# Mutations of a minibinder against 2-amino-4-hydroxy-6-hydroxymethyldihydropteridine pyrophosphokinase

The target is bacterial 2-amino-4-hydroxy-6-hydroxymethyldihydropteridine pyrophosphokinase.

Target sequence: MAIVYLSIGSNLGDREKNLSRSIELLEQAGIFVKKRSSVYETEPWGEKNQPLFLNMALEVETEFKPQELLRVLKNVETEVGREKSYVWGPRIIDIDILLYNHIIVNEDTLKIPHPFMHERDFVLRPLDEIAPDVMHPLLKMNIHELLSQFDRMPTRNHGIS

Starting binder sequence: SEEEFRALLREFRRANREYRETGDPELLRRAKRLFRRLRRMYDRLYPDDPFEDLFNRGGRRRQ

Modelled complex:
């Protein structure tokens, strides 16, 4: 079993229900949720006319290899959208792979660690809640140190979703 | 056999559901063990099909 950290976000429809339904579908597919953060509400980057995002982080265990996991996660995103009558509409849930054990993946379709996780407070804060000591294998810093570094930047209110 | 595979899939789904309802760590261990067996049997029965398709709605089993 691999230990994987995921980010989940929603800004359309019943956002809390979208998050909880995503977790149910993950577990039905044999992705076992070990920890979940609180739900955080964040402003969308650059566009004031959009609803606020709800974001959370998950620690999961899985037998899926990285590319297999990516495909299952994309299917979960699609299923939540279909269940909410958004068959061809905008995606109502986003699920991102942040970390997969301690490995580095650098492929056209998949990058692990997530290339922007260290620049996003809506990722770092929920992840710090559940996994402050987990190491970023490229940056050689744990999650708590990354969040502290983010908060010390001159433009630390980034609200990027 | 496909019959054995379907029986194993039902066992996995039951153990997994019961774990979600109870939080019992023994059911979690059983669900993980059944999931690994499912993967091995699927790969043997359907060597050209990705295992994750088992969890994909509208799956490729409609030939």
């Amino acid at each position: 079993m691999a230990i994987v950290y995921l980010s989940i976000g929603s800004n359309l429809g019943d956002r809390e229900k979208n998050l909880s339904r995503s977790i149910e579908l993950l577990e039905q597919a044999g992705i076992f949720v070990k920890k979940r953060s609180s739900v955080y509400e964040t402003e969308p980057w650059g566009e004031k006319n959009q609803p606020l995002f709800l974001n959370m982080a998950l620690e999961v265990e899985t037998e899926f290899k990285p590319q297999e996991l990516l495909r299952v996660l994309k299917n979960v995103e699609t299923e939540v959208g279909r269940e909410k009558s958004y068959v061809w509409g905008p995606r109502i849930i986003d699920i991102d792979i942040l970390l997969y054990n301690h490995i580095i993946v650098n492929e056209d379709t998949l990058k692990i660690p997530h290339p922007f996780m260290h620049e996003r407070d809506f990722v770092l804060r929920p992840l710090d809640e559940i996994a402050p000591d987990v190491m970023h294998p490229l940056l050689k810093m744990n999650i708590h140190e990354l969040l502290s570094q983010f908060d010390r930047m001159p433009t630390r209110n980034h609200g990027i979703s | 056999s496909e019959e054995e595979f379907r029986a194993l899939l039902r066992e996995f789904r039951r153990a997994n559901r019961e774990y979600r309802e109870t939080g019992d760590p023994e059911l979690l261990r059983r669900a993980k063990r059944l999931f690994r067996r499912l993967r091995r049997m699927y790969d043997r029965l359907y060597p050209d099909d990705p295992f994750e398709d088992l969890f994909n709605r509208g799956g490729r089993r409609r030939q």

All structures and binding effects described here are computed, and experiments would be needed to confirm them.

## 1. Binder positions 35 and 51

With glutamine in place of Phe35 and tyrosine in place of Phe51, the candidate ranks far lower than the starting design. Phe35, in the binder's second helix, lies against target Gly30, Glu63 and Phe64, and Phe51, in the third, also meets Phe64. No reliable complex emerges, but added polarity may suit this partly hydrophobic patch poorly.

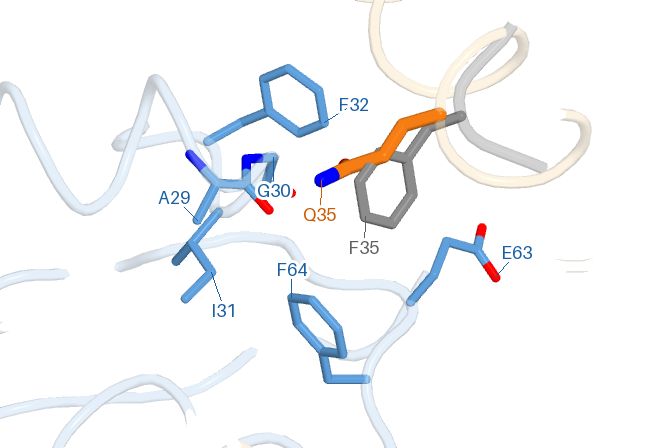
Glutamine (orange) in place of Phe35 (gray), overlaid on the earlier pose near target Gly30, Glu63 and Phe64 (blue). In every panel, a dashed line is a polar contact in that particular model; the text follows the consensus of the predictions, so the two can differ.

## 2. Binder positions 36 and 56

Histidine in place of Arg36 and glutamine in place of Asn56 are together expected to reduce affinity sharply. Arg36 forms a salt bridge with target Glu63, which the shorter, mostly uncharged histidine is unlikely to preserve. Asn56, in the binder's terminal loop, rests on target Asn75. The new binding mode is too uncertain to interpret.

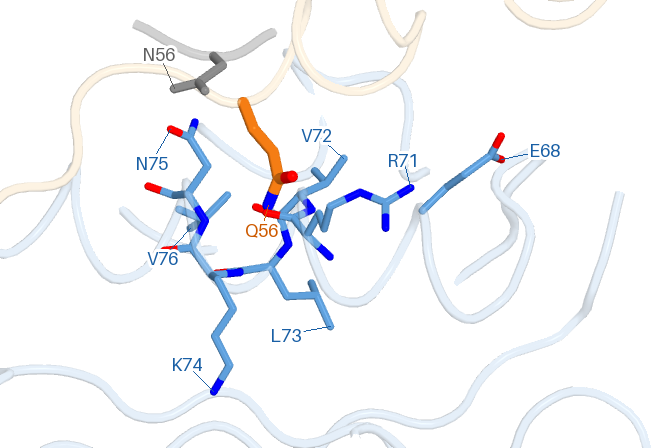
Glutamine in place of Asn56, overlaid on the earlier pose near target Val72 and Asn75.

## 3. Binder positions 51 and 55

A candidate with serine in place of Phe51 and methionine in place of Phe55 scores far below the starting design. Both original rings contact target Phe64, and Phe55 also covers target Ala29. Losing this aromatic packing plausibly explains why no dependable pose is found.

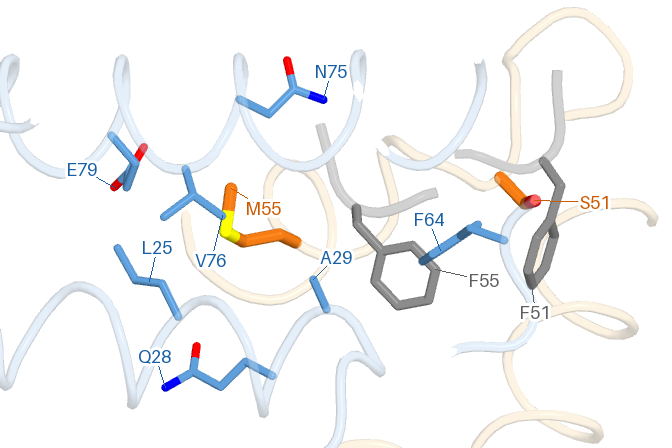
Serine in place of Phe51 and methionine in place of Phe55, with target Ala29 and Phe64.

## 4. Binder positions 19 and 35

Tryptophan in place of Tyr19 and isoleucine in place of Phe35 are jointly predicted to be strongly beneficial, and both are carried forward. Tyr19, in the first helix, has no stable target contact, while tryptophan grazes target Phe32. Ile35 keeps target Gly30 and Glu63 but exchanges Phe64 for Phe32.

Better hydrophobic packing around target Phe32 may outweigh two losses: the salt bridge of binder Arg36 to target Glu63, and the backbone hydrogen bond of binder Phe55 to target Asn75. Neither mutation can be credited alone.

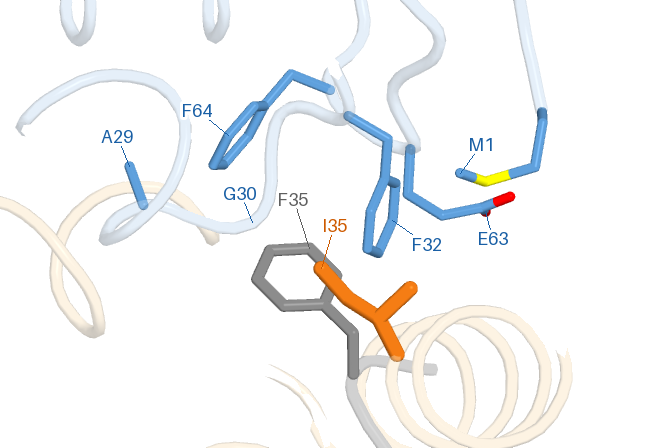
Isoleucine in place of Phe35, with target Gly30, Phe32, Glu63 and Phe64.

## 5. Binder positions 51 and 55

Glutamate in place of Phe51, with tryptophan in place of Phe55, ranks far lower than the best design so far, candidate 4. The model cannot place this binder with confidence. A charge beside target Phe64 is probably costly, and the larger ring may crowd target Ala29.

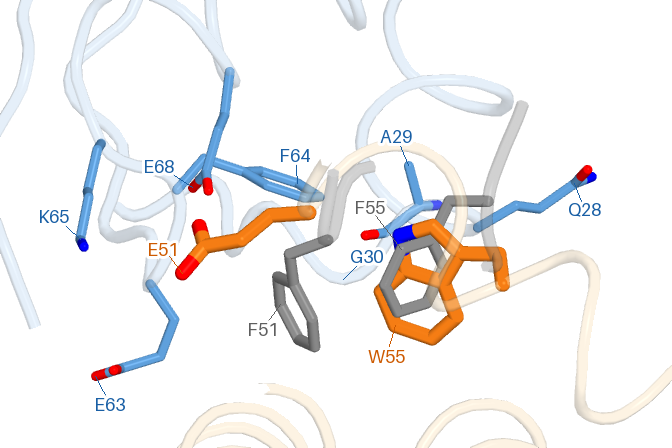
Glutamate in place of Phe51 and tryptophan in place of Phe55, overlaid on the earlier pose near target Ala29 and Phe64.

## 6. Binder positions 20 and 52

Tyrosine in place of Arg20 and glutamine in place of Glu52 are predicted to be highly deleterious as a pair. Arg20 lies against target Glu27. Glu52, in the third helix, contacts target Phe64, Glu68 and Val72 and forms a salt bridge with Arg71. Both mutations remove a charge complementary to a target neighbor, a possible reason that the pose becomes unreliable.

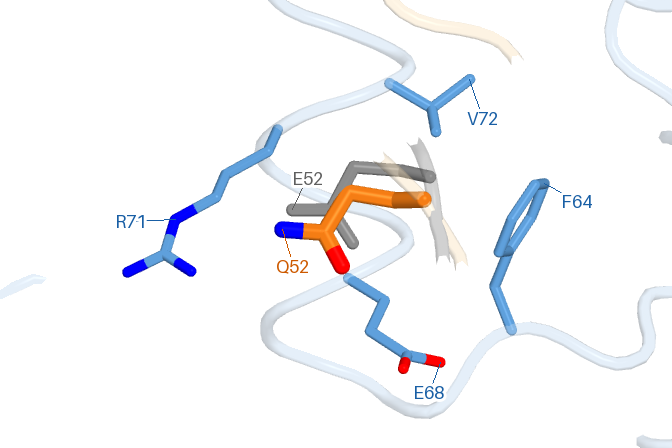
Glutamine in place of Glu52, with target Phe64, Glu68, Arg71 and Val72.

## 7. Binder positions 52 and 55

Combining glutamine in place of Glu52 with isoleucine in place of Phe55 scores far below candidate 4. No credible complex is modelled. Glutamine should ease repulsion from target Glu68, but it forfeits the salt bridge to target Arg71, while isoleucine may not span target Ala29 and Phe64 as the ring does.

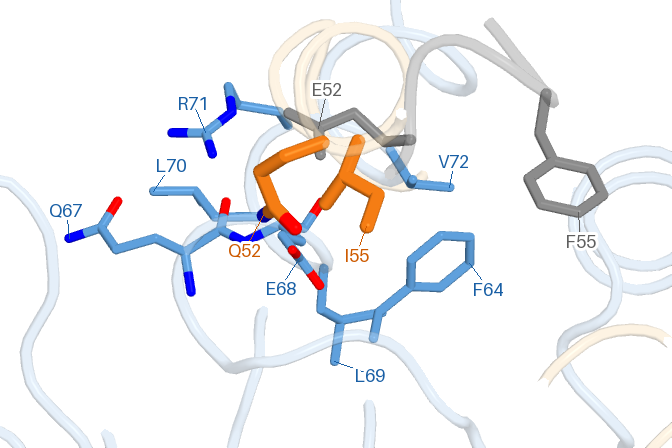
Glutamine in place of Glu52 and isoleucine in place of Phe55, overlaid on the earlier pose near target Phe64, Glu68 and Arg71.

## 8. Binder positions 12 and 39

With tyrosine in place of Phe12 and asparagine in place of Arg39, a large reduction in affinity is expected. Phe12 only brushes target Gly30 and Phe32. Arg39, despite nearby target Lys65, pairs with target Glu68 and hydrogen-bonds to the backbone of Glu63. Asparagine lacks that reach and charge, although the uncertain pose leaves the cause open.

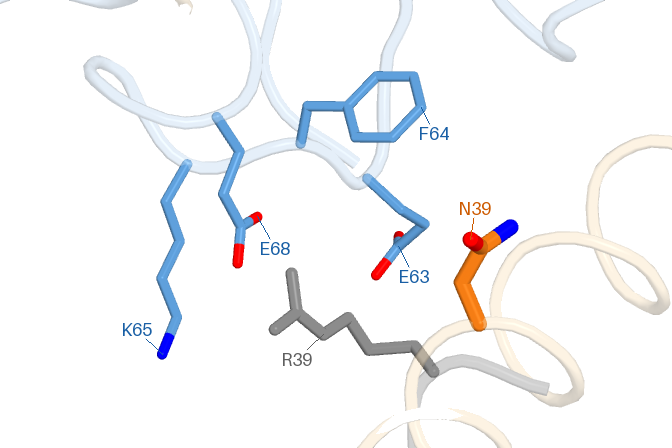
Asparagine in place of Arg39, overlaid on the earlier pose near target Glu63, Lys65 and Glu68.

## 9. Binder positions 5 and 56

Leucine in place of Phe5, together with leucine in place of Asn56, ranks higher than candidate 4 and becomes the best design so far. Position 5 has no persistent target contact either way. Asn56 contacts target Val72 and Asn75, whereas leucine retains only Asn75, and binder Phe51 gains a backbone hydrogen bond to target Glu68. These small shifts do not clearly explain the gain.

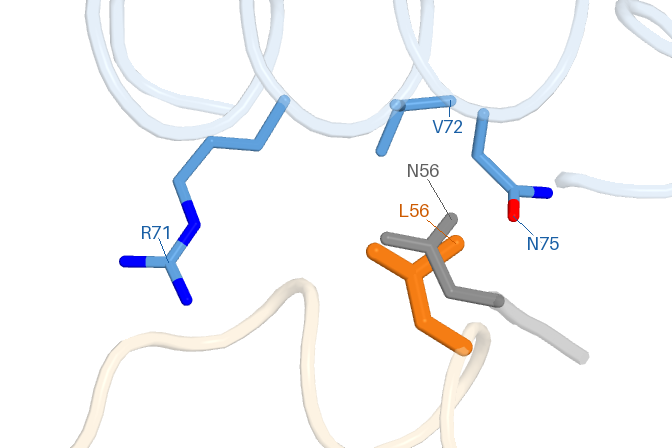
Leucine in place of Asn56, with target Arg71, Val72 and Asn75.

## 10. Binder positions 53 and 57

Glutamate in place of Asp53 and tyrosine in place of Arg57 are expected to enhance affinity over candidate 9, and both are retained. Position 53 keeps its salt bridge to target Arg71. Arg57 has no lasting contact in candidate 9, but tyrosine settles against target Leu25, Asn75, Val76 and Glu79. It hydrogen-bonds to the Leu25 backbone, and its own backbone bonds to Asn75.

Binder Leu56 now also reaches target Arg71 and Val72, while binder Phe51 loses its bond to target Glu68. A hydroxyl-tipped ring suits the mixed polar and nonpolar site, making tyrosine the likelier contributor, though it is not tested alone.

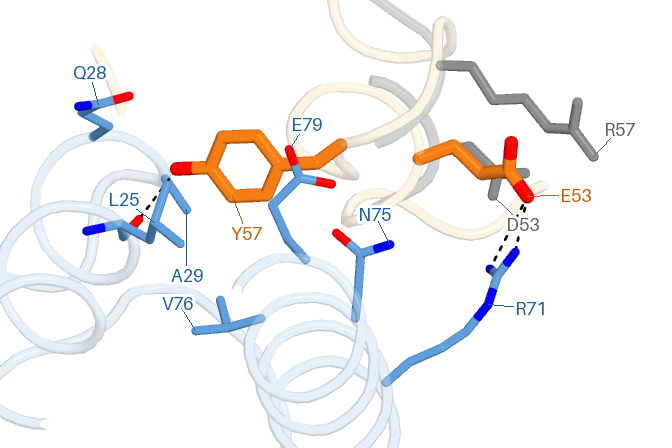
Glutamate in place of Asp53 and tyrosine in place of Arg57, with the old binder overlaid on the new pose near target Leu25, Arg71 and Asn75.

## 11. Binder positions 32 and 51

Alanine in place of Lys32 and tryptophan in place of Phe51 score far below the best design so far, candidate 10. Lys32, in the second helix, lies across target Met1 and Phe32 and pairs with Glu61. Alanine loses the salt bridge and most of that packing. Trp51 keeps target Phe64 and adds contact with Glu63 and a hydrogen bond to Glu68, but the binder shifts and its Tyr57 leaves target Val76. The additions apparently fail to compensate.

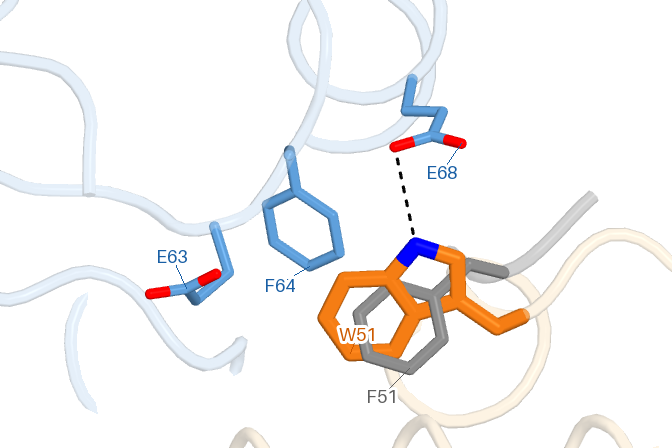
Tryptophan in place of Phe51, with target Glu63, Phe64 and Glu68.

## 12. Binder positions 51 and 52

The candidate with tyrosine in place of Phe51 and asparagine in place of Glu52 ranks much lower than candidate 10. Tyr51 stays on target Phe64 and gains a backbone hydrogen bond to Glu68. Asn52 loses target Val72 and the salt bridge to Arg71.

Binder Glu53 also loses its bridge to target Arg71, and binder Leu56 withdraws from target Arg71 and Val72. This loosening probably outweighs new contacts of binder Ile35 with target Met1 and binder Arg39 with target Glu63.

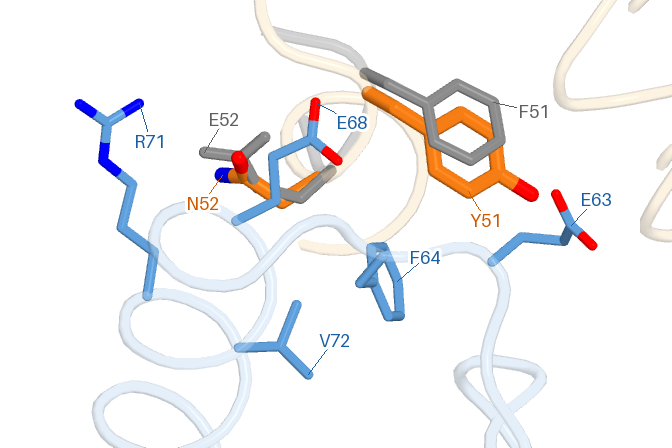
Tyrosine in place of Phe51 and asparagine in place of Glu52, with target Phe64, Glu68, Arg71 and Val72.

## 13. Binder positions 35 and 57

Restoring phenylalanine in place of Ile35 and arginine in place of Tyr57 is predicted to be strongly deleterious. Phe35 trades target Phe32 for Ala29 and Phe64. Arg57 keeps target Glu79 and the backbone bond to Asn75, but leaves Leu25 and Val76 and approaches the like-charged target Arg82. Lost packing and repulsion may both contribute, even though binder Phe55 regains its backbone bond to target Asn75.

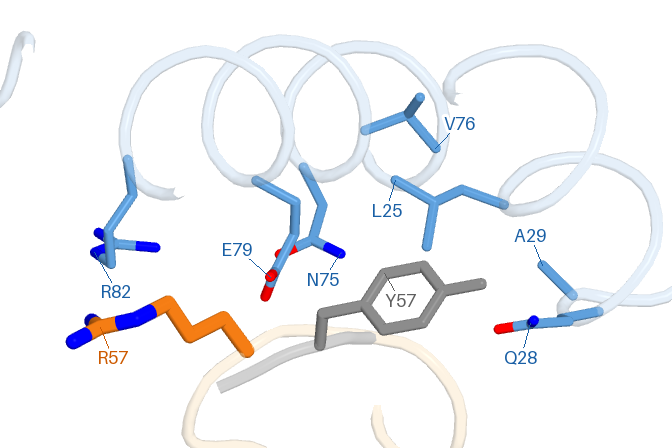
Arginine in place of Tyr57, with target Leu25, Asn75, Glu79 and Arg82.

## 14. Binder positions 20 and 52

Methionine in place of Arg20 and arginine in place of Glu52 are expected to reduce affinity greatly. In candidate 10, these binder residues form salt bridges with target Glu27 and Arg71, respectively. Methionine cannot pair charges, and Arg52 would probably repel Arg71, though the resulting complex is too doubtful to confirm this.

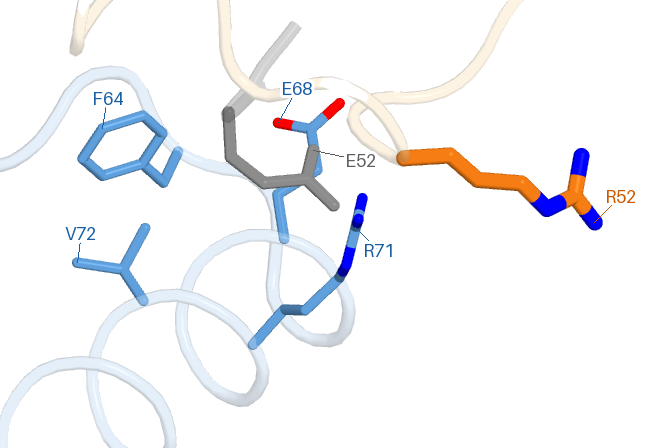
Arginine in place of Glu52, overlaid on the earlier pose near target Glu68 and Arg71.

## 15. Binder positions 55 and 57

Tyrosine in place of Phe55, with arginine in place of Tyr57, scores far below candidate 10. Tyr55 keeps target Ala29 but exchanges Phe64 for Val72, and Arg57 finds no stable partner. Binder Phe12, Ile35 and Leu56 lose target Phe32, Glu63 and Arg71, respectively, suggesting that the whole interface loosens.

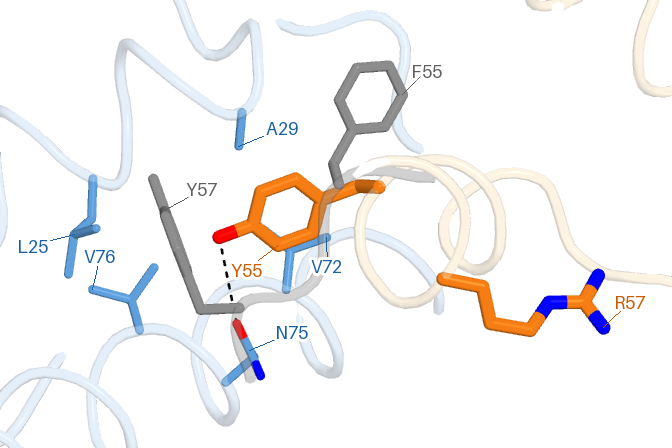
Tyrosine in place of Phe55 and arginine in place of Tyr57, with the old binder overlaid on the new pose near target Leu25, Ala29 and Val72.

## 16. Binder positions 35 and 57

With glutamate in place of Ile35 and arginine in place of Tyr57, the candidate ranks far lower than candidate 10. No trustworthy pose results. Glutamate would bring a negative charge beside target Phe32 and Glu63, and arginine presumably gives up the tyrosine's hold on target Leu25 and Val76.

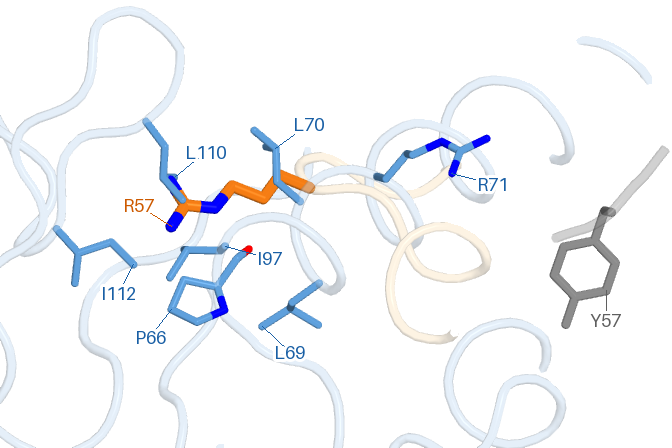
Arginine in place of Tyr57, overlaid on the earlier pose, with target Leu69, Leu70 and Arg71.

## The best design and what the predictions favor

Candidate 10 is the best overall, ranking far higher than the starting design with a confidently predicted interface. It carries Leu5, Trp19, Ile35, Glu53, Leu56 and Tyr57.

Final binder sequence: SEEELRALLREFRRANREWRETGDPELLRRAKRLIRRLRRMYDRLYPDDPFEELFLYGGRRRQ

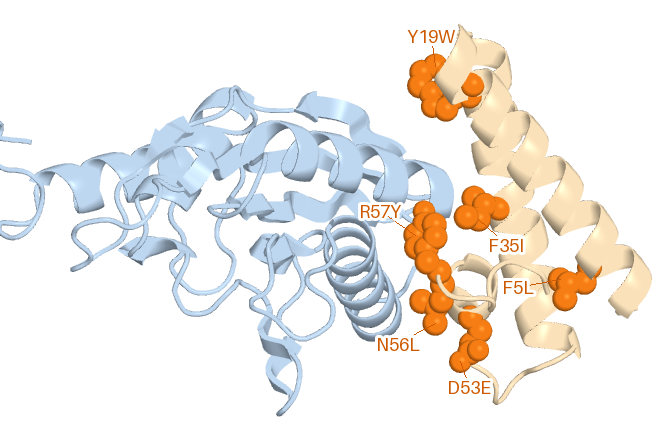
The final complex, with the target pale blue, the binder pale orange and side chains that differ from the start as orange spheres.

Because the mutations come in pairs, preferences at individual positions are inferences. The predictions favor a hydrophobic center, with binder Phe12, Leu28, Ala31 and Ile35 around target Phe32, and binder Phe51 and Phe55 on target Phe64. In the binder's loop, they favor Leu56 against target Val72 and Asn75, and Tyr57 for packing and hydrogen bonding at target Leu25.

Around this center they favor complementary charges. Binder Arg20, Lys32, Arg36 and Arg39 meet target Glu27, Glu61, Glu63 and Glu68, respectively, while binder Glu52 and Glu53 engage target Arg71. The changes to avoid, on these predictions, are removing or reversing those charges, placing polar residues at position 35, replacing either phenylalanine at 51 and 55, and returning position 57 to arginine.